Fitting a minibinder to the helical face of a CsoR family regulator

How does a small protein grip a surface that is partly oily and partly charged? This site on a CsoR family transcriptional regulator from Bacillota mixes valines, isoleucines and leucines with aspartates, lysine and arginine. A binder has to shield the nonpolar side chains from water without burying a charge that has no partner. Every structure and binding effect here is computed, so however plausible it looks, none has been measured.

The target sequence is: MEHMNHDMHKHTHRENQEIIDLINRLNRLEGQVRGIKTMVESDVYCDDILIQVAAVKSALDAFASQLFAQHIKTCVVRDIQAGKAEIVDELMTTVKRLTR

The starting binder, 82 residues long, is: MSERERERLYREYRRRLEAHREEYAARLDGADDPRERRRIKLEMLDGFAELATAHARRVGMDQLALAKLEALEFFLEEVFAR

In silico complex, binder last:
Amino acid sequence: MEHMNHDMHKHTHRENQEIIDLINRLNRLEGQVRGIKTMVESDVYCDDILIQVAAVKSALDAFASQLFAQHIKTCVVRDIQAGKAEIVDELMTTVKRLTR
Amino acid sequence: MSERERERLYREYRRRLEAHREEYAARLDGADDPRERRRIKLEMLDGFAELATAHARRVGMDQLALAKLEALEFFLEEVFAR
């Protein structure tokens, strides 16, 4: 019997600090994107704008990596404790999909 | 198997994980093409899985999931922490 959860999304077992860290990364990303917008509006040299675009891409990759690493820790604790050894193979499949 | 032998085999497993990661880090440093870099990363992960399986064959297949998890952590440190 499914437990009634009013949230439309699946929940993970992340600690509050891990959530705060992810949000802080996203807040920095928002600022970086706004900075790029300002540079375009101010007619900054294209080369300087492209350097900042590369930095945003790198920061977004770092965010995705951190989010995924936290997901692995959550899955490992829950499913190994439940004896579900096959979940590690599923994790490896997911990692392959996310590897760029 | 004695606890001492199990510990020796575990230290050997960690050494093999480290060596495997170092080899692939060097290959990644020498590759600029994104598709080649992805192929190298996926090859590295497959090799980590093979090392975990080989370790489990030596210490007991009930240790396979834990061995694979440790190998995955080595992979993530190389690919995602950099």

The binder meets the target mainly through its second and third helices. Each variant mutates the best binder so far, called the template, and is compared with it.

What does Asp46Gln/Ala65Ile do to the starting design? It ranks far worse, and no reliable complex is predicted. In the template, binder Asp46 forms a salt bridge with target Lys96, while binder Ala65 rests against target Ala85. Glutamine gives up the charge and isoleucine needs more room, so either could be responsible.

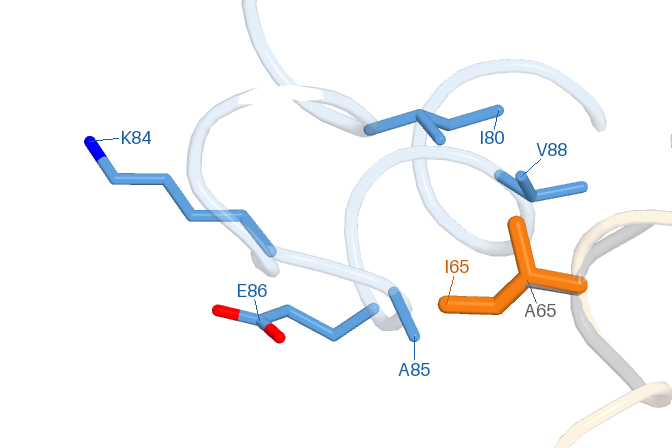
Ala65Ile, laid onto the template's pose near target Ile80, Ala85 and Val88, with the old side chain gray, the new one orange and target residues blue. In every panel, a dashed line is a polar contact in that particular model; a bond that most other predictions lack is treated as absent in the text.

How do the aromatic rings of Ala65Phe/Leu72Phe fare? Computed binding drops sharply, and the binder's placement becomes uncertain. The rings replace the binder's small contact with target Ala85 and its leucine against target Val95. Both remain hydrophobic, which suggests a problem of size or shape.

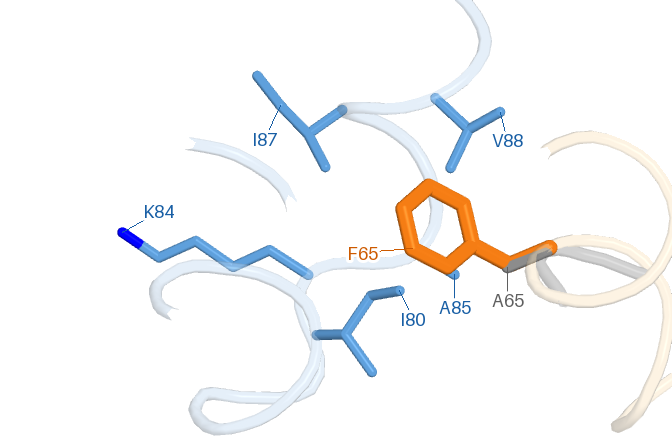
Ala65Phe, laid onto the template's pose near target Ile80, Ala85 and Val88.

What about Asp62Glu/Leu72Ile/Leu76Ile? This combination is predicted to be beneficial and becomes the template. Binder residue 72 shifts from target Val95 to Leu91 and Met92. Binder Ile76 keeps target Phe68 and Val95 and adds Ser65, while binder Phe80 gains target Phe68 and Leu98. Binder residue 62 has no steady contact in either form. Isoleucine branches closer to the backbone than leucine and may fit this surface better, though no mutation is tested alone.

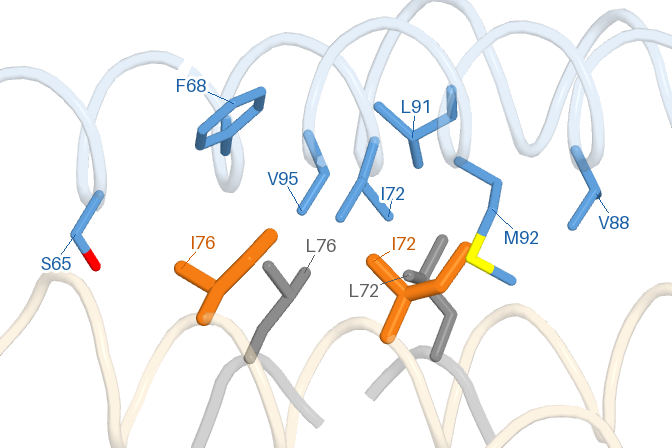
Leu72Ile and Leu76Ile with target Ser65, Phe68, Leu91, Met92 and Val95.

Where does Lys41Glu/Leu69Tyr/Glu73Val lead? It ranks far below the template, with no dependable binding arrangement. Binder Lys41 had touched target Thr99 and hydrogen-bonded to the backbone of target Arg100, a bond glutamate is poorly suited to keep. Tyrosine brings bulk and a hydroxyl to where binder Leu69 met target Ile72, Val76 and Ile80. Binder Glu73 also lay against target Ile72, and the three effects cannot be separated.

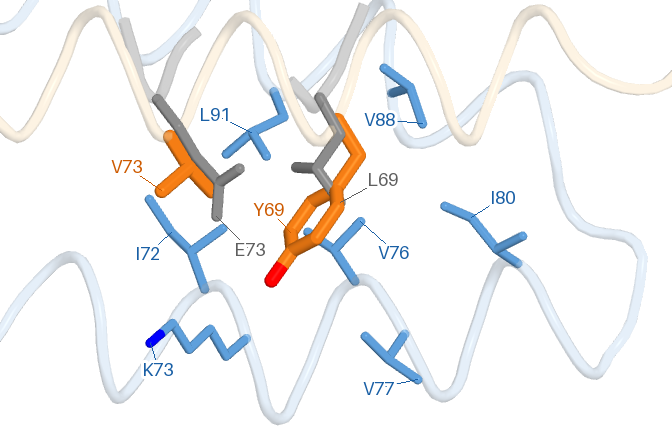
Leu69Tyr and Glu73Val near target Ile72, Val76, Val77 and Ile80.

What is the effect of Leu45Gly/Val79Ile? It is predicted to be strongly deleterious, and the complex is poorly defined. Binder Leu45 had covered target Met92 and Lys96, whereas binder Val79 had no regular partner. Glycine removes a side chain and tends to loosen helices, making it the likelier culprit.

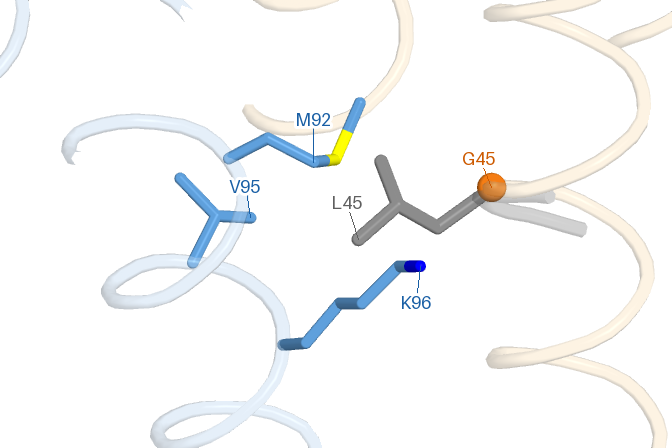
Leu45Gly beside target Met92, Val95 and Lys96.

How does the template respond to Ala49Met/Lys68Tyr? Computed binding falls a long way, leaving no trustworthy model of the complex. Binder Lys68 had done two jobs, laying its carbon chain against target Val88 and pairing its charge with target Asp89. Tyrosine cannot form that salt bridge. Methionine may also crowd target Met92, which binder Ala49 only grazed.

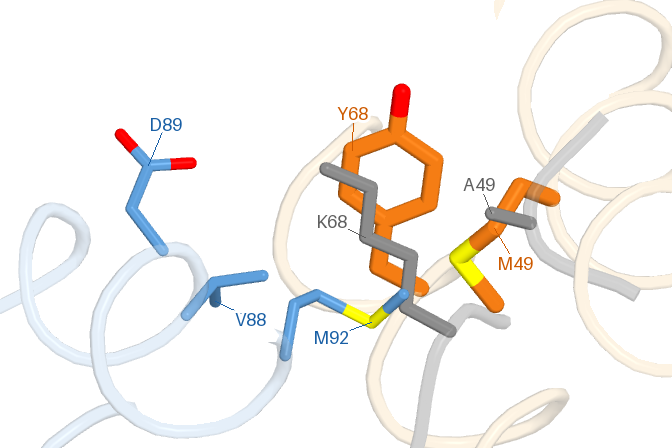
Lys68Tyr and Ala49Met near target Val88, Asp89 and Met92.

What happens with Phe74Arg/Ile76Leu/Ala81Arg? The variant ranks worse. Neither new arginine holds a target contact, and binder Ala81's faint touch on target Ser65 disappears. Binder Leu76 keeps target Phe68 and Val95 but loses Ser65, and binder Phe80 loses target Phe68, although binder Leu69 gains target Val77. Those losses undo some earlier gains, which supports isoleucine at binder position 76 without clearing the arginines.

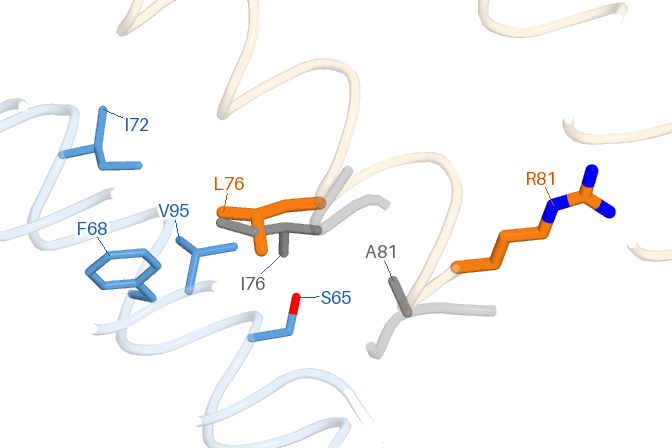
Ile76Leu and Ala81Arg with target Ser65, Phe68, Ile72 and Val95.

How does Arg38Leu/Ala65Val compare? It ranks much worse, and the prediction cannot place the binder with any certainty. Binder Arg38 had lain along target Arg100 and hydrogen-bonded to the backbone of target Thr99, which a leucine side chain cannot do. Binder Ala65 had nestled against target Ile80 and Ala85. Every larger residue tried there accompanies a steep decline, though always with a second mutation.

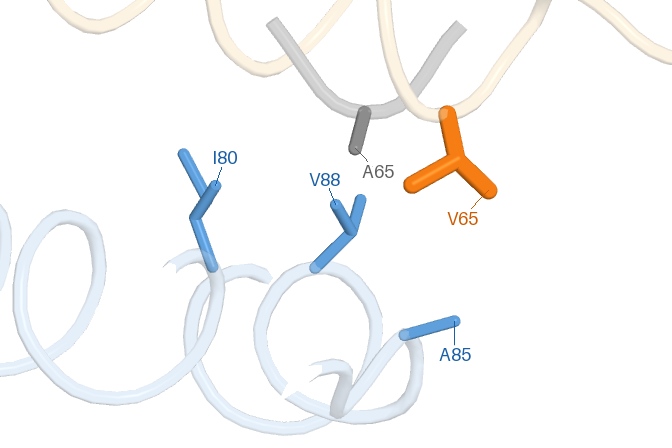
Ala65Val near target Ile80, Ala85 and Val88.

What comes of Lys68His/Ile72Leu/Phe80Tyr? The predicted effect is severely deleterious, with no settled complex. Histidine is shorter than binder Lys68 and mostly uncharged, so it probably forfeits the bridge to target Asp89. Tyrosine adds a hydroxyl where binder Phe80 met target Ser65, Phe68 and Leu98. Binder Ile72 had touched target Leu91 and Met92, but leucine served in the starting design and seems unlikely to explain the whole loss.

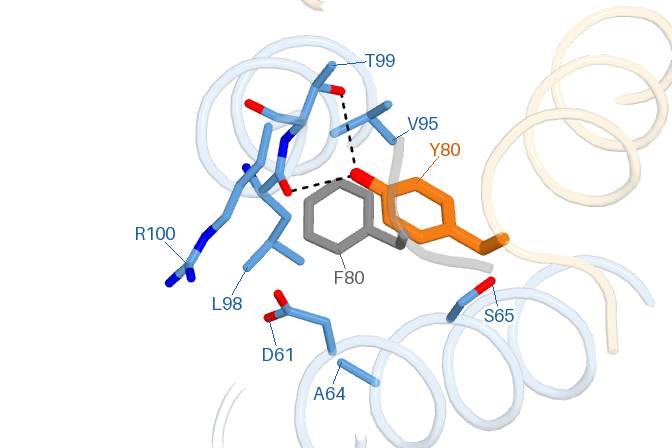
Phe80Tyr near target Asp61, Ser65, Val95 and Leu98.

And Leu66Trp/Glu73Val? Computed binding goes up, and this variant becomes the template. Binder Leu66 reached only target Ile80, but the broad tryptophan ring spans target Val77, Ile80 and Gln81. Binder Val73 just brushes target Ile72, while binder Phe80 gains target Asp61. The wider coverage is an appealing explanation, although removing a charge beside a nonpolar patch could help too. Glu73Val was also in an earlier, much poorer variant, where its companions now look more suspect.

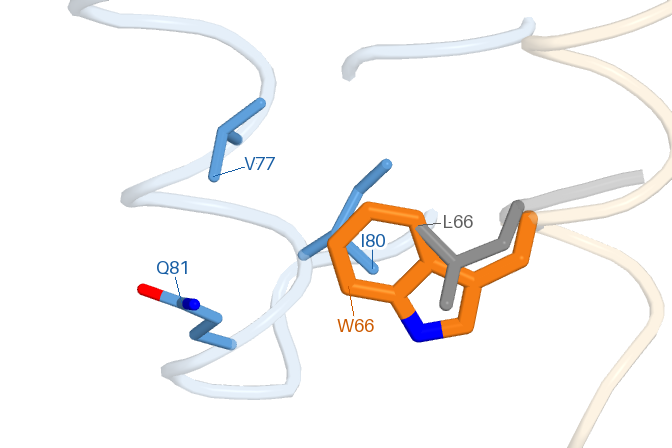
Leu66Trp with target Val77, Ile80 and Gln81.

What does Phe75Leu/Val79Ile bring? It ranks far worse. Binder residue 75 loses target Val95, and binder residue 79, previously just skimming target Asp61, moves onto that valine. Binder Ile76 loses it too, and binder Phe80 loses target Asp61. The binder's second helix gains contacts with target Val95 and Lys96, including a salt bridge from binder Asp46, yet these do not compensate. The phenylalanine may be needed to seat the third helix.

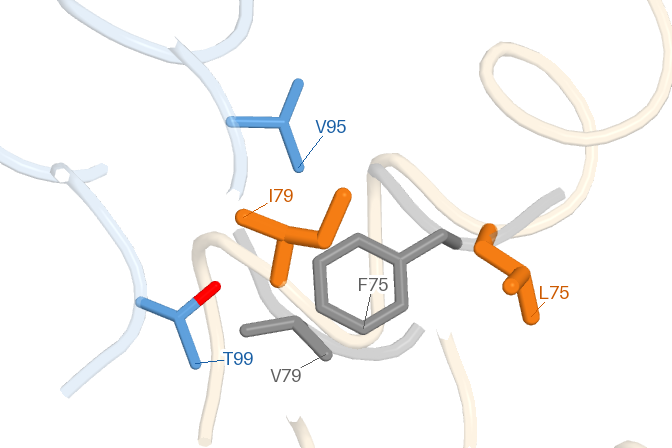
Val79Ile and Phe75Leu near target Val95 and Thr99.

How does Asp46Thr/Ile72Glu turn out? Computed binding goes down steeply, and no credible arrangement emerges. Binder Asp46 has only a marginal contact with target Lys96 in this template, whereas binder Ile72 sits against target Leu91 and Met92. Burying a carboxylate among those nonpolar side chains is probably the larger cost.

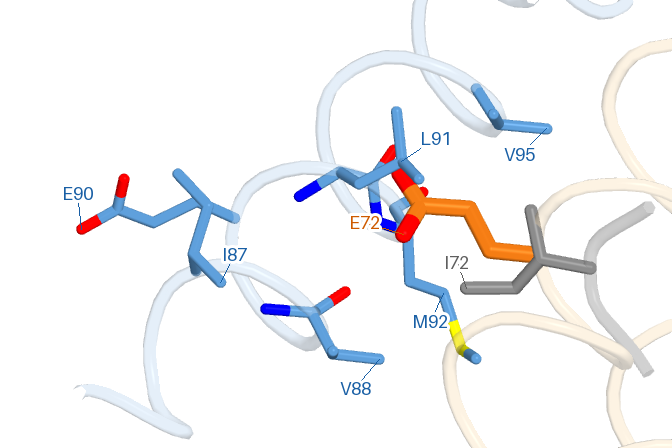
Ile72Glu, laid onto the template's pose near target Val88, Leu91, Met92 and Val95.

What follows from Arg38Glu/Leu42Asn/Leu69Phe? The variant ranks far lower and has no well-defined position on the target. Glutamate would relieve the like-charge pairing of binder Arg38 with target Arg100, but cannot donate its hydrogen bond to the backbone of target Thr99. Asparagine makes binder Leu42's contact with that threonine polar, and phenylalanine enlarges the residue facing target Ile72, Val76 and Ile80. Any of these could contribute.

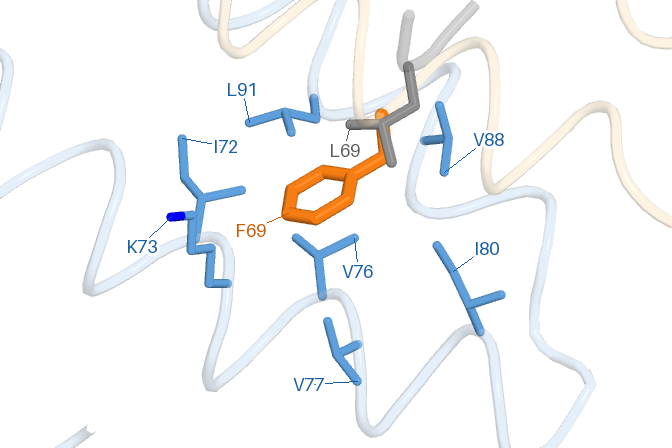
Leu69Phe near target Ile72, Val76, Val77 and Ile80.

What about the pairing Leu45Tyr/Leu69Phe? It is predicted to be strongly deleterious. Binder Tyr45 keeps target Met92 and Lys96 and adds a hydrogen bond to the methionine's backbone. Binder Phe69 keeps the leucine's partners and adds target Val77 and Val88. Other binder residues also gain contacts, but binder Ala65 loses target Ile80, and binder Phe80 loses target Asp61 and Ser65. The larger rings may shift the binder, a reminder that more contacts need not mean a better fit.

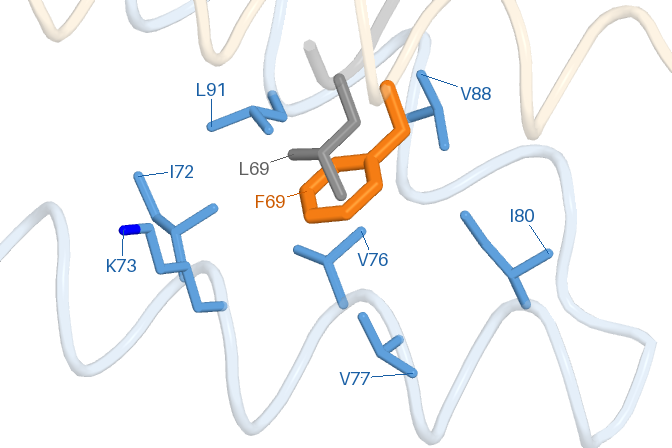
Leu69Phe with target Ile72, Val76, Val77, Ile80 and Val88.

What changes with Trp66Leu/Phe80Leu? Computed binding falls heavily. Binder residue 66 retains target Ile80 but loses Val77 and Gln81. Binder residue 80 gives up its hold on target Asp61, Ser65, Phe68 and Leu98 for glancing contacts with target Ala62, Ser65 and Thr99. Binder Arg38 and Leu42 gain contacts around target Lys96, but these apparently cannot replace the surface covered by the two rings.

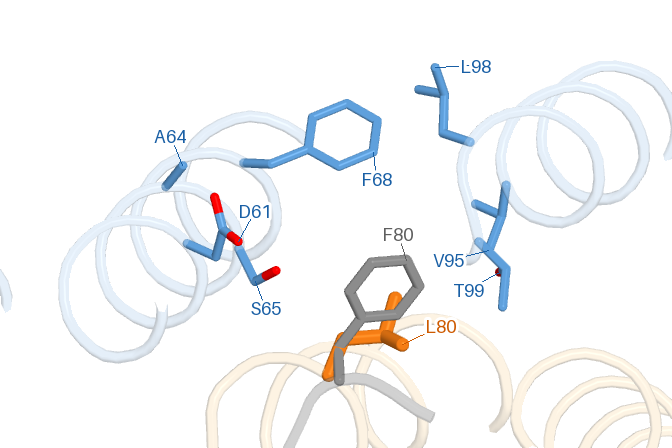
Phe80Leu near target Asp61, Ser65, Phe68, Leu98 and Thr99.

How is Leu45Glu/Leu69Arg/Phe75Tyr received? It ranks far worse, with the complex left unresolved. Charges replace binder Leu45, against target Met92 and Lys96, and binder Leu69, against target Ile72, Val76 and Ile80. A hydroxyl joins the ring beside target Val95. All three add polarity at largely nonpolar contacts, where shedding water is likely to be costly.

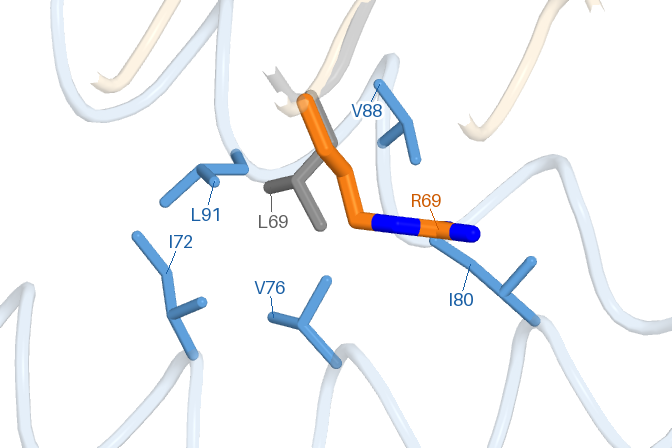
Leu69Arg, laid onto the template's pose near target Ile72, Val76 and Ile80.

What does Phe48Leu/Met61Gln do? It is predicted to be beneficial and becomes the template. Neither binder position holds a target contact before or after. Elsewhere, binder Arg38 gains a hydrogen bond to the backbone of target Lys96 and a contact with target Thr99, binder Leu42 gains target Lys96, and binder Phe80 loses target Ser65. Much poorer variants show similar gains, so the contacts do not explain this result. A change within the binder's own fold is one possibility.

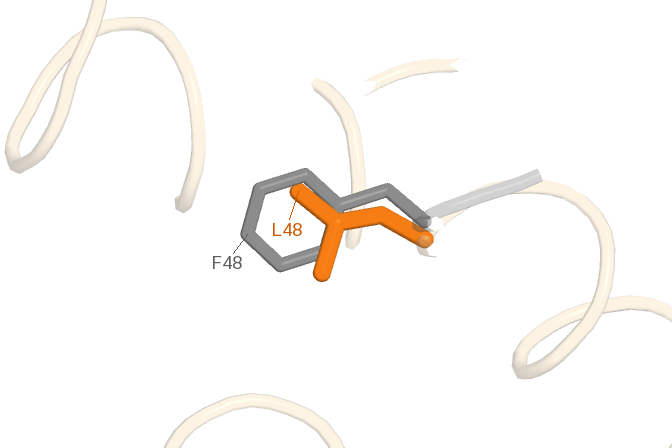
Phe48Leu, with no target residue close enough to be drawn.

That variant is the best overall and ranks far better than the start. It carries Phe48Leu/Met61Gln/Asp62Glu/Leu66Trp/Leu72Ile/Glu73Val/Leu76Ile, and its interface is predicted with confidence.

Its sequence is: MSERERERLYREYRRRLEAHREEYAARLDGADDPRERRRIKLEMLDGLAELATAHARRVGQEQLAWAKLEAIVFFIEEVFAR

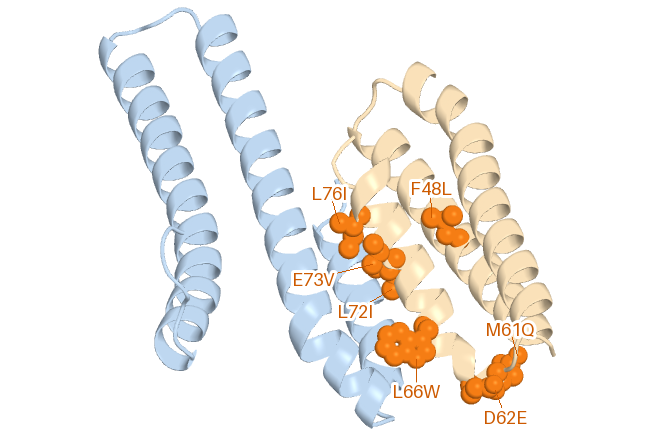
The final complex, with the target pale blue, the binder pale orange and side chains that differ from the start as orange spheres.

So what does this target want? The predictions favor a closely fitted nonpolar strip on the binder's third helix, with an aromatic ring at each end. Binder Trp66 covers target Val77, Ile80 and Gln81, while binder Phe80, just past the helix, meets target Phe68, Leu98 and their neighbors. Between them, the favored binder residues are Leu69 against target Ile72, Val76 and Ile80, Ile72 against target Leu91 and Met92, and Phe75 and Ile76 around target Val95. Binder position 65 appears best kept as small as alanine, and on the second helix, binder Leu42 and Leu45 suit the stretch from target Met92 to Thr99.

Charged residues are favored where they have partners: binder Lys68 with target Asp89, binder Asp46 with target Lys96, and binder Arg38 and Lys41 with the backbone at the target's C-terminal end. The predictions argue against removing those partnerships, placing polar groups in the nonpolar strip, enlarging binder positions 65 and 69, or shrinking the interface's aromatic rings. Because every variant combines mutations, each preference for a single position remains an inference.